The target is a PqqD family protein from the Terrabacteria group.

Target sequence: MRVKQGFVMREVAGVGVVIATGEASKAFHGMIKLNDTGQLIWRGLEEDLSVDEIVERMVSTYDVDPETARADVEEFLAKAREANLLDE

Starting nanobody, numbered sequentially along the chain: QVQLVESGGGLVQVGGSLRLSCVVSGSVSDKGSMGWYRQAPGKRREMVADILTINLEIYAGSVKGRFTISRDNAKKTSYLQMNNVKPEDTGVYYCRLDQGGTYWGQGTQVTVSS

This is the structural model for those sequences.
Amino acid sequence: MRVKQGFVMREVAGVGVVIATGEASKAFHGMIKLNDTGQLIWRGLEEDLSVDEIVERMVSTYDVDPETARADVEEFLAKAREANLLDE
Amino acid sequence: QVQLVESGGGLVQVGGSLRLSCVVSGSVSDKGSMGWYRQAPGKRREMVADILTINLEIYAGSVKGRFTISRDNAKKTSYLQMNNVKPEDTGVYYCRLDQGGTYWGQGTQVTVSS
Repeated sequence: MRVKQGFVMREVAGVGVVIATGEASKAFHGMIKLNDTGQLIWRGLEEDLSVDEIVERMVSTYDVDPETARADVEEFLAKAREANLLDE
Repeated sequence: QVQLVESGGGLVQVGGSLRLSCVVSGSVSDKGSMGWYRQAPGKRREMVADILTINLEIYAGSVKGRFTISRDNAKKTSYLQMNNVKPEDTGVYYCRLDQGGTYWGQGTQVTVSS
């Protein structure tokens, strides 16, 4: 599972700011802001990681239980689909 | 039952600022994504901004760099800070909550005057 090609993320003061260029700009014209957790999930999707792999990174990086991490990833994915951010 | 109440709407001059609030009440989880949508006369309701539990924020292109969404989970409240407003920002602003189902507020009018 992967985000569309053409998104660019830049970090400013700990906040990831994502905008669309190229192919991604055909599907999305807005702006996305991500805290550190959101950036970890976003980078996992850039790497075509599975939900399980992203959850594993979250658990190893943060003091969070796997069930909470999975819920967060699934919420992220549901919104990403709604906003046409995913290449599926 | 779940109720969403918007406040803070009104008249604002072009280039000015306004802050909207949405308080969620009733039998409600502290979880779920919150959003702001707007509807101008004769147009469909459109997304303005969304914020997830994990603080992912999504903004429409028409408001990027000008509006900021935030949430206070302890108060079950979301905020929309509207800066440098334009005439095209005029409309009824609706709060949205997604938590297993979708809930809407009744709306608050924002009117941008020159």

Every structure and binding outcome described here is a computational prediction, not a measurement.

## Design 1

Does L56Y/D98E leave the binder's affinity intact?

Prediction: No, affinity drops sharply. The binder's L56, in CDR2, rests against target L34 and F76. Tyrosine keeps both and also reaches target I32 and K79, so more contact need not mean a better fit. Position 98, in CDR3, has no lasting contact with either side chain. The ring may be too bulky, though the replacements are not tested separately. The starting design remains the current lead.

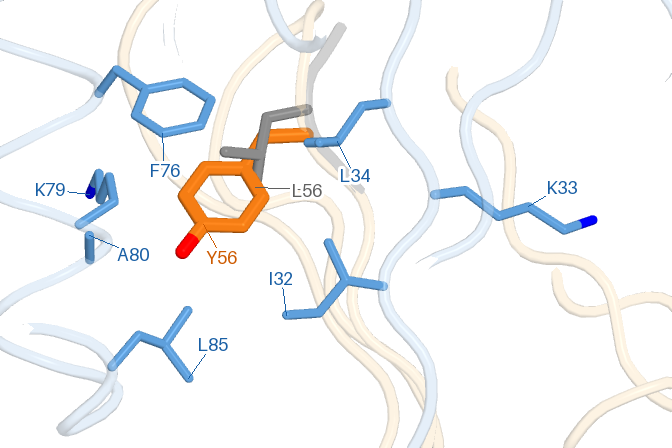
L56Y near target I32, L34, F76 and K79, with the old side chain gray, the new one orange and target residues blue. Throughout, dashed lines are the polar contacts of just the one model drawn; a bond that most other predictions lack is treated as absent in the text.

## Design 2

Is L52V/E57L a gain, a loss or neutral for binding?

Prediction: A large loss. In CDR2, L52 lies against target E75 and K79, while the shorter valine reaches only K79. L57 preserves the backbone hydrogen bond and packing with target K33 but gives up a negative charge beside that lysine. The binder's D50 also loses its salt bridge to target K79, and new contacts from its T53 and N55 evidently do not compensate. Neither replacement is kept.

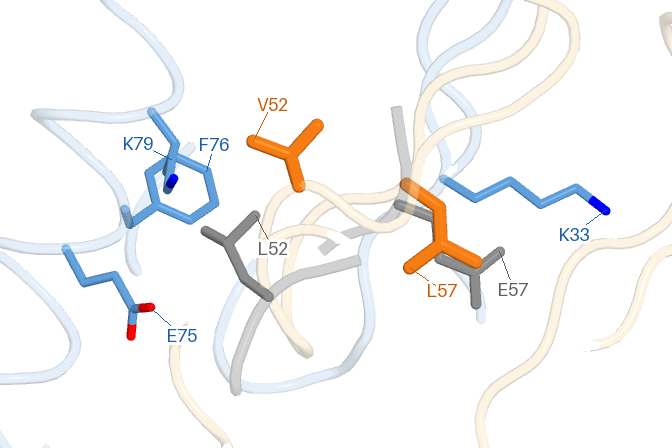
L52V/E57L with target K33, E75, F76 and K79.

## Design 3

Can K31R/D50K be regarded as beneficial for engaging the target?

Prediction: Yes, it is beneficial. The binder's K31, in CDR1, has no stable contact, whereas arginine forms a salt bridge with E75 on a target helix and a backbone hydrogen bond with target K79. D50K, in CDR2, gives up a salt bridge to K79 but removes an acid from beside target E82, and the new lysine makes no stable contact. Better charge matching may explain the gain, with either replacement contributing. This design becomes the current lead.

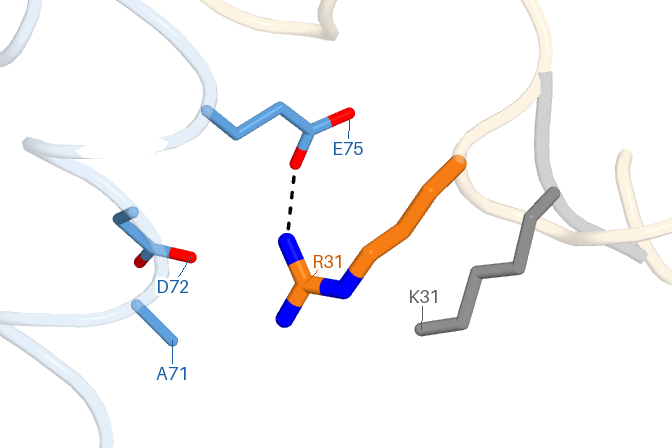
K31R near target A71, D72 and E75, with the old binder laid onto the new pose.

## Design 4

Does binding drop with L52W/Y59F?

Prediction: Yes, it drops steeply. In the current lead, L52 touches target K79, while Y59, also in CDR2, pairs its backbone with target M31 and lies against M31 and K33. The variant yields no reliable complex, so its contacts cannot be read. Tryptophan's bulk or the missing tyrosine hydroxyl could be responsible, and both replacements are discarded.

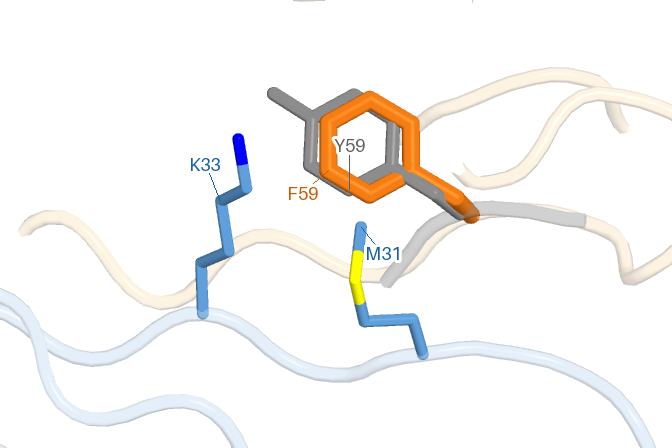
Y59F beside target M31 and K33.

## Design 5

What does N55L/L56Y do to target engagement?

Prediction: Probably much weaker engagement. The binder's N55, in CDR2, hydrogen-bonds to target N35, and L56 sits among target L34, F76 and A80. The variant cannot be placed with confidence. Leucine removes a polar side chain, but L56Y now features in two heavy losses, which suggests that the ring fits poorly. The current lead stands.

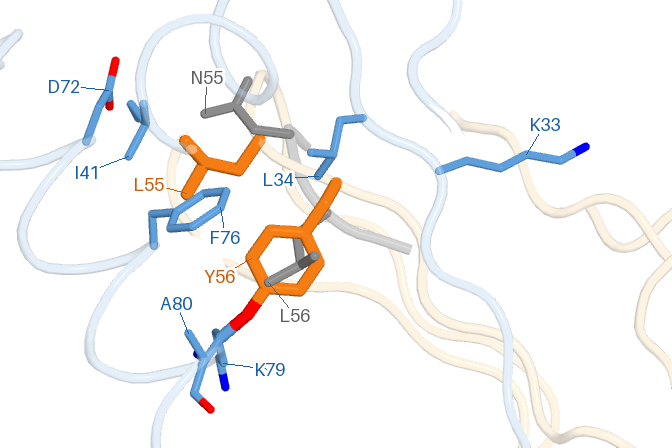
N55L/L56Y with target K33, L34, D72, F76, K79 and A80.

## Design 6

Does affinity survive R31F/E57Y?

Prediction: No, affinity falls a long way. The binder's R31 forms a salt bridge with target E75, and E57 pairs its backbone with target K33. No trustworthy pose emerges for the variant. Both replacements put a neutral ring where a charge complemented the target, a plausible reason for the loss. Neither is carried forward.

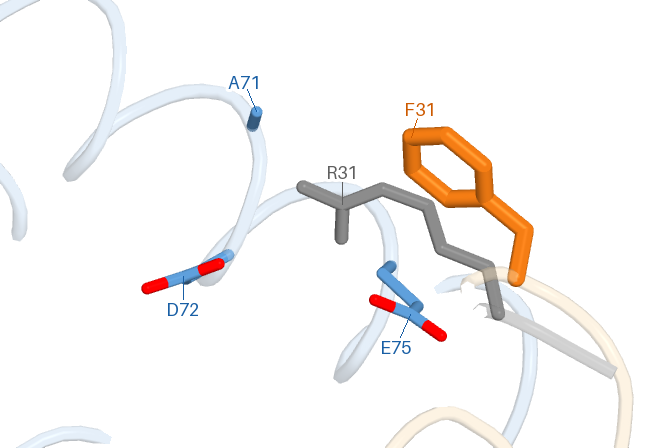
R31F near target A71, D72 and E75, with the variant laid onto the earlier design's pose.

## Design 7

Should S33R/Y59L be labelled a gain, a loss or neutral?

Prediction: A large loss. The binder's S33, in CDR1, hydrogen-bonds to target K79, and Y59 covers target M31 and K33. The modelled complex is too uncertain to inspect. Arginine could bring a long, positive side chain up against K79, while leucine offers less surface than tyrosine. The current lead is unchanged.

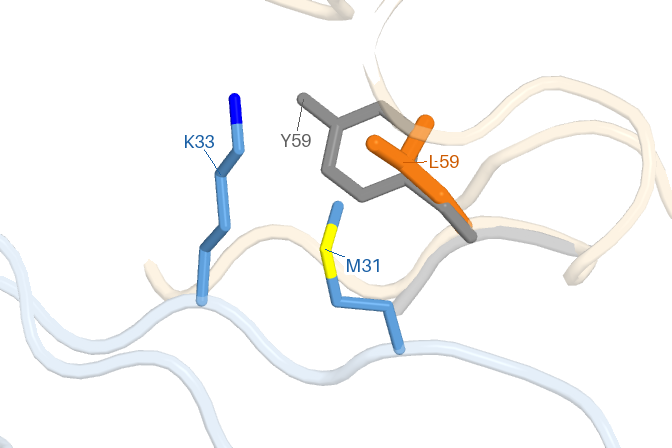
Y59L near target M31 and K33, with the variant laid onto the earlier design's pose.

## Design 8

Is S33E/T53S beneficial for engagement?

Prediction: No, it is inconsequential. The binder's E33 turns a hydrogen bond with target K79 into a salt bridge, but also sits near the like charge of target E82. In CDR2, T53 touches target E75 and K79, while serine retains only E75. The binder's R31 and L52 lose their backbone hydrogen bonds with K79 too. Gains and losses may cancel, and the current lead is retained.

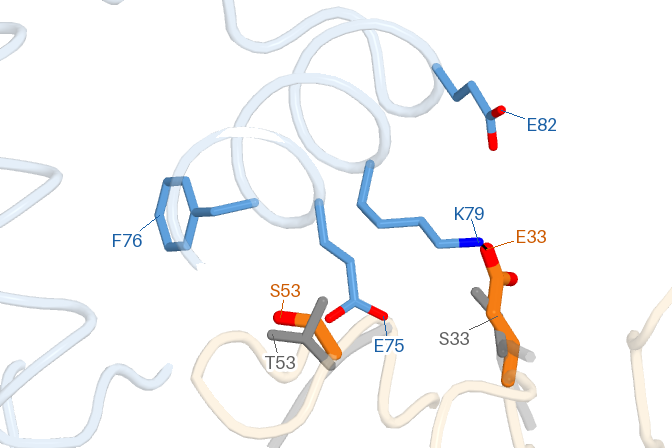
S33E/T53S with target E75, F76, K79 and E82.

## Design 9

Does I54L/Y59L lower binding?

Prediction: Yes, it drops heavily. I54, in CDR2, makes a backbone hydrogen bond with target N35, a residue that L54 only grazes. The binder's L59 keeps the backbone pairing with target M31 and still touches M31 and K33, but L52 loses its hydrogen bond with target K79. These modest shifts do not fully explain so large a loss. Both replacements are dropped.

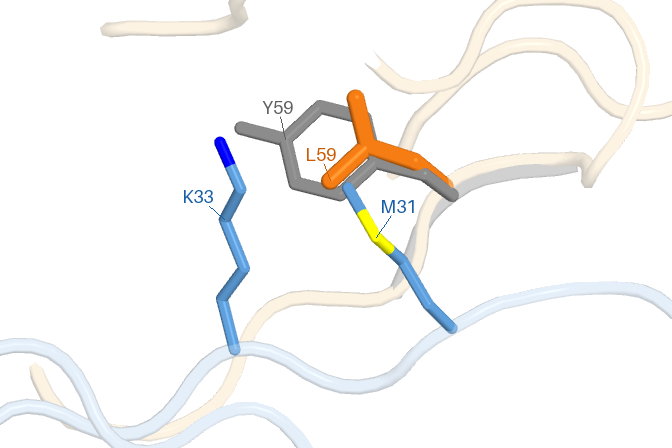
Y59L beside target M31 and K33.

## Design 10

What is the consequence of T53I/N55S for engagement?

Prediction: Probably no real change. Isoleucine at binder position 53 adds target F76 to the contacts with E75 and K79. Serine at 55 keeps the backbone pairing with target N35 but loses asparagine's additional hydrogen bond and its packing against N35, T37 and F76. Extra hydrophobic contact at one position may offset the loss at the other. The current lead stays.

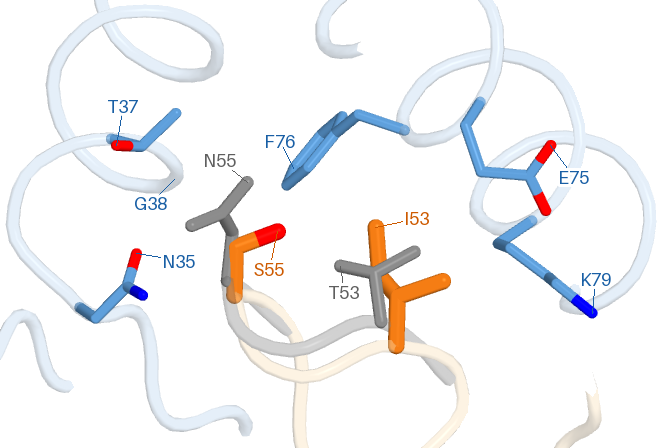
T53I/N55S with target N35, T37, E75, F76 and K79.

## Design 11

Does R31S/L56R leave affinity intact?

Prediction: No, affinity drops sharply. The variant has no dependable pose, so only the old contacts offer clues. Serine cannot reproduce the salt bridge from binder R31 to target E75, and arginine at 56 would put a charge among the nonpolar target residues L34, F76 and A80. Either could be costly, and neither is kept.

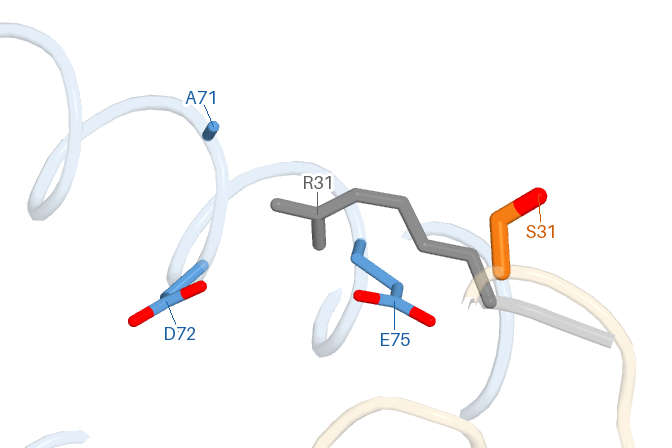
R31S near target A71, D72 and E75, with the variant laid onto the earlier design's pose.

## Design 12

Does S33N/T53Q count as a gain, a loss or neutral?

Prediction: A large loss. The binder's N33 hydrogen-bonds to both target K79 and E82, where serine reached only K79. Q53 keeps target E75 but no longer touches K79. Nearby, the binder's N55 loses a hydrogen bond to target N35 and its contact with T37. Design 10 tolerates similar losses at N55, so the contacts leave the size of this drop unexplained. The current lead holds.

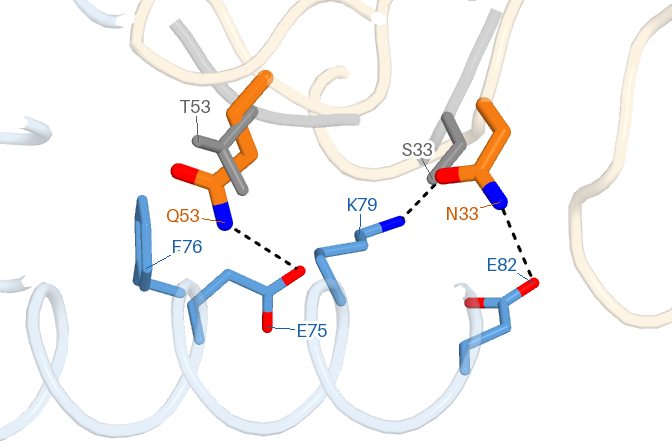
S33N/T53Q with target E75, F76, K79 and E82.

## Design 13

Can I54P/L56M be considered beneficial?

Prediction: Yes, it is beneficial. The binder's P54 preserves the backbone hydrogen bond with target N35 and may stiffen CDR2. M56 keeps leucine's contacts with target L34, F76 and A80 and adds I32 and K79. Tyrosine also reaches those two in design 1, so methionine's flexibility may matter more than its reach, although proline could share the credit. Despite losing the backbone hydrogen bonds from binder R31 and L52 to K79, this design becomes the current lead.

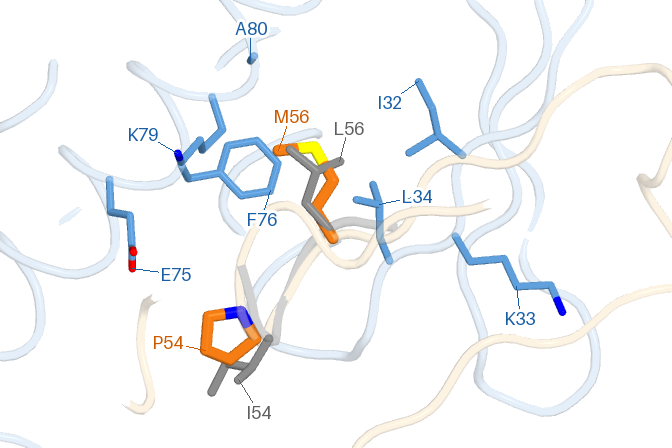
I54P/L56M with target I32, L34, E75, F76, K79 and A80.

## Design 14

Does binding fall with L52F/E57D?

Prediction: Yes, it falls steeply. Phenylalanine at binder position 52 keeps target K79 and adds A83. Aspartate at 57 retains both the negative charge and the backbone pairing with target K33. No contact is lost, so the contacts do not explain the outcome. Neither replacement goes forward.

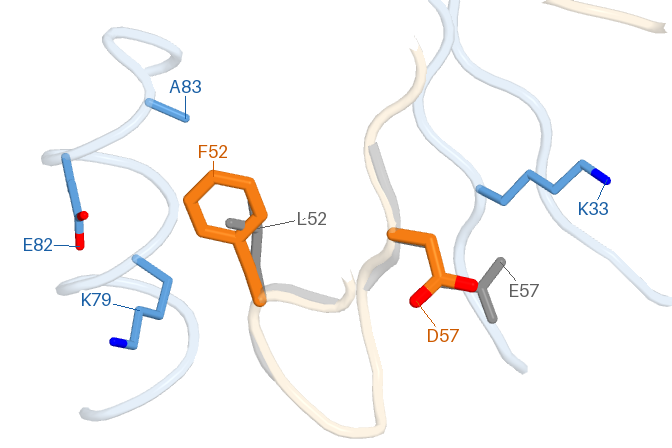
L52F/E57D with target K33, K79, E82 and A83.

## Design 15

How does L52P/N55E affect engagement?

Prediction: Probably stronger engagement. The binder's P52 touches target K79, as leucine did, and may further constrain the loop. E55 keeps the backbone pairing with target N35 and packing on N35 and T37, and adds G38 and F76. It gives up asparagine's extra hydrogen bond and lies near the like charge of target D72, while binder S33 and P54 also lose hydrogen bonds. Broader packing and a firmer loop may outweigh these costs. This design is the new current lead.

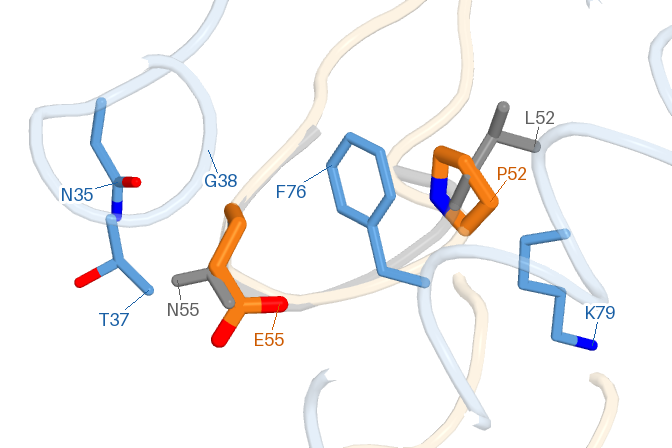
L52P/N55E with target N35, T37, G38, F76 and K79.

## Design 16

Is affinity preserved with R31N/P52Y?

Prediction: No, affinity drops. In the current lead, R31 forms salt bridges with both target D72 and E75, which asparagine exchanges for a backbone hydrogen bond with target K79. The binder's Y52 extends from K79 to target E82 and A83, and its K50 gains a salt bridge with E82. These additions apparently cannot make up for the arginine, the proline or both. The current lead remains.

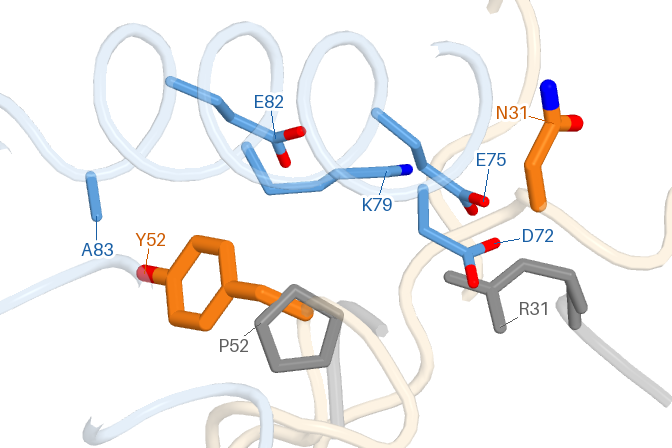
R31N/P52Y with target D72, E75, K79, E82 and A83.

## Design 17

Is I58V/Y59R a gain, a loss or neutral?

Prediction: A large loss. The binder's I58, in CDR2, rests on target F28, and Y59 lies over target M31 and K33. No credible complex is obtained for the variant. Valine may fall short of F28, and arginine would replace a ring with a positive charge near K33. Both are set aside.

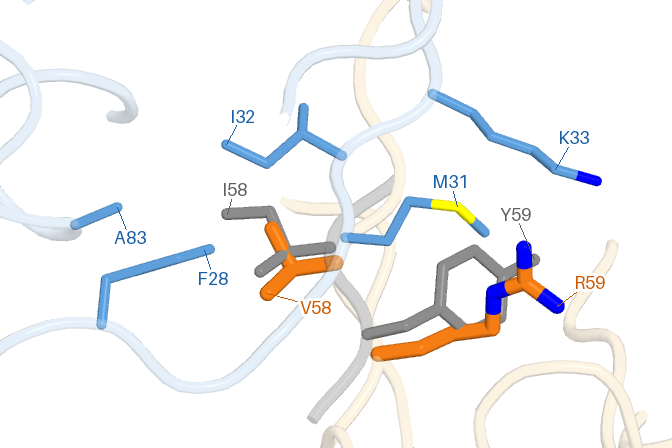
I58V/Y59R with target F28, M31, I32, K33 and A83.

## Design 18

Does R31Y/Y59M benefit engagement?

Prediction: No, it is strongly detrimental. The binder's Y31 hydrogen-bonds to target D72 and touches E75, but cannot form arginine's salt bridges. M59 keeps the backbone pairing with target M31 while losing the packing against M31 and K33, and binder E57 stops packing on K33 as well. Weakening both ends of the interface probably accounts for the loss. The current lead is kept.

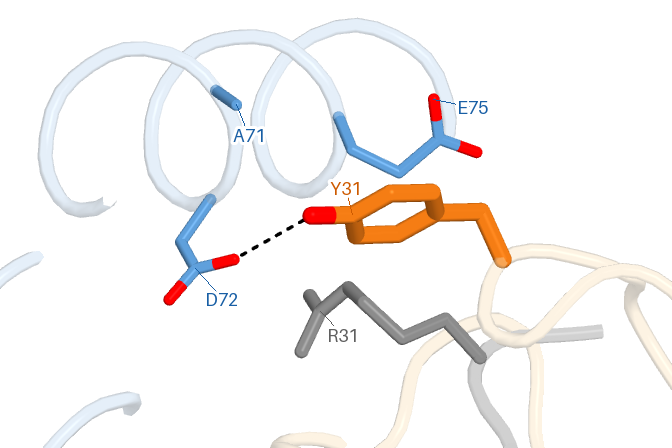
R31Y near target A71, D72 and E75.

## Design 19

Does binding drop with P52L/E57I?

Prediction: Yes, it drops. Leucine, restored at binder position 52, only brushes target K79 and A83, whereas proline sits against K79. I57 maintains the backbone pairing with target K33 but loses glutamate's packing and charge. The binder's M56 gains target K79 and A80, apparently too little to compensate. Neither replacement is adopted.

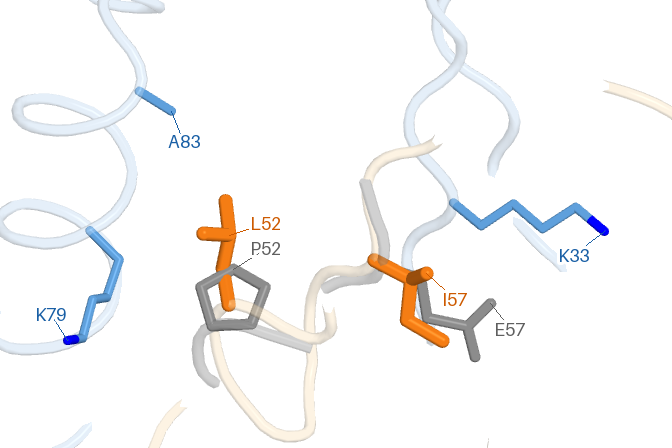
P52L/E57I with target K33, K79 and A83.

## What the target wants

The best design is design 15, which carries K31R/D50K/L52P/I54P/N55E/L56M. It is predicted to bind far better than the starting nanobody, with a confidently modelled interface.

Final sequence: QVQLVESGGGLVQVGGSLRLSCVVSGSVSDRGSMGWYRQAPGKRREMVAKIPTPEMEIYAGSVKGRFTISRDNAKKTSYLQMNNVKPEDTGVYYCRLDQGGTYWGQGTQVTVSS

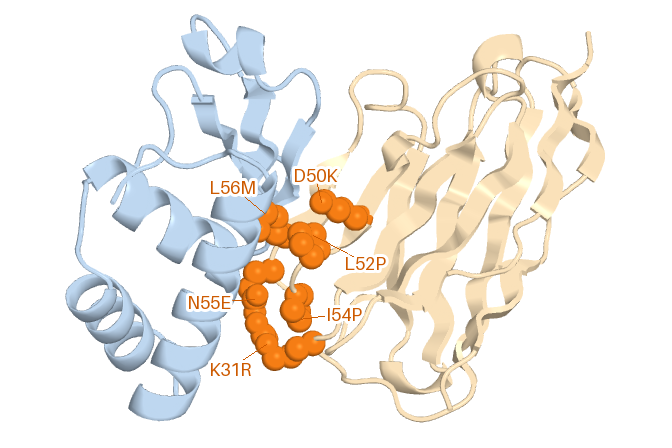
The final complex, with the target pale blue, the binder pale orange and side chains that differ from the start as orange spheres.

The predictions favor a CDR2 that runs along the target's strand and adjoining loop, with binder positions 55, 57 and 59 pairing their backbones with target N35, K33 and M31. Side chains matter here too: every design that replaces the binder's E57 or Y59 fares worse, even when the backbone pairing survives. The binder's I58 and framework K64 add packing on target F28 and M31.

Between the target's strand and helix, the predictions favor a flexible, nonpolar side chain at binder position 56, with methionine touching target I32, L34 and F76. Along the helix, they favor arginine at binder position 31 facing target D72 and E75, and compact P52 and T53 against target K79. Proline at 54, glutamate at 55 and lysine at 50 also belong to the favored combination.

The choices to avoid, on these predictions, are tyrosine or arginine at binder position 56, aromatic rings at 52, and loss of the positive charge at 31. Because the replacements all come in pairs, these preferences are inferences, firmest where several different pairs agree.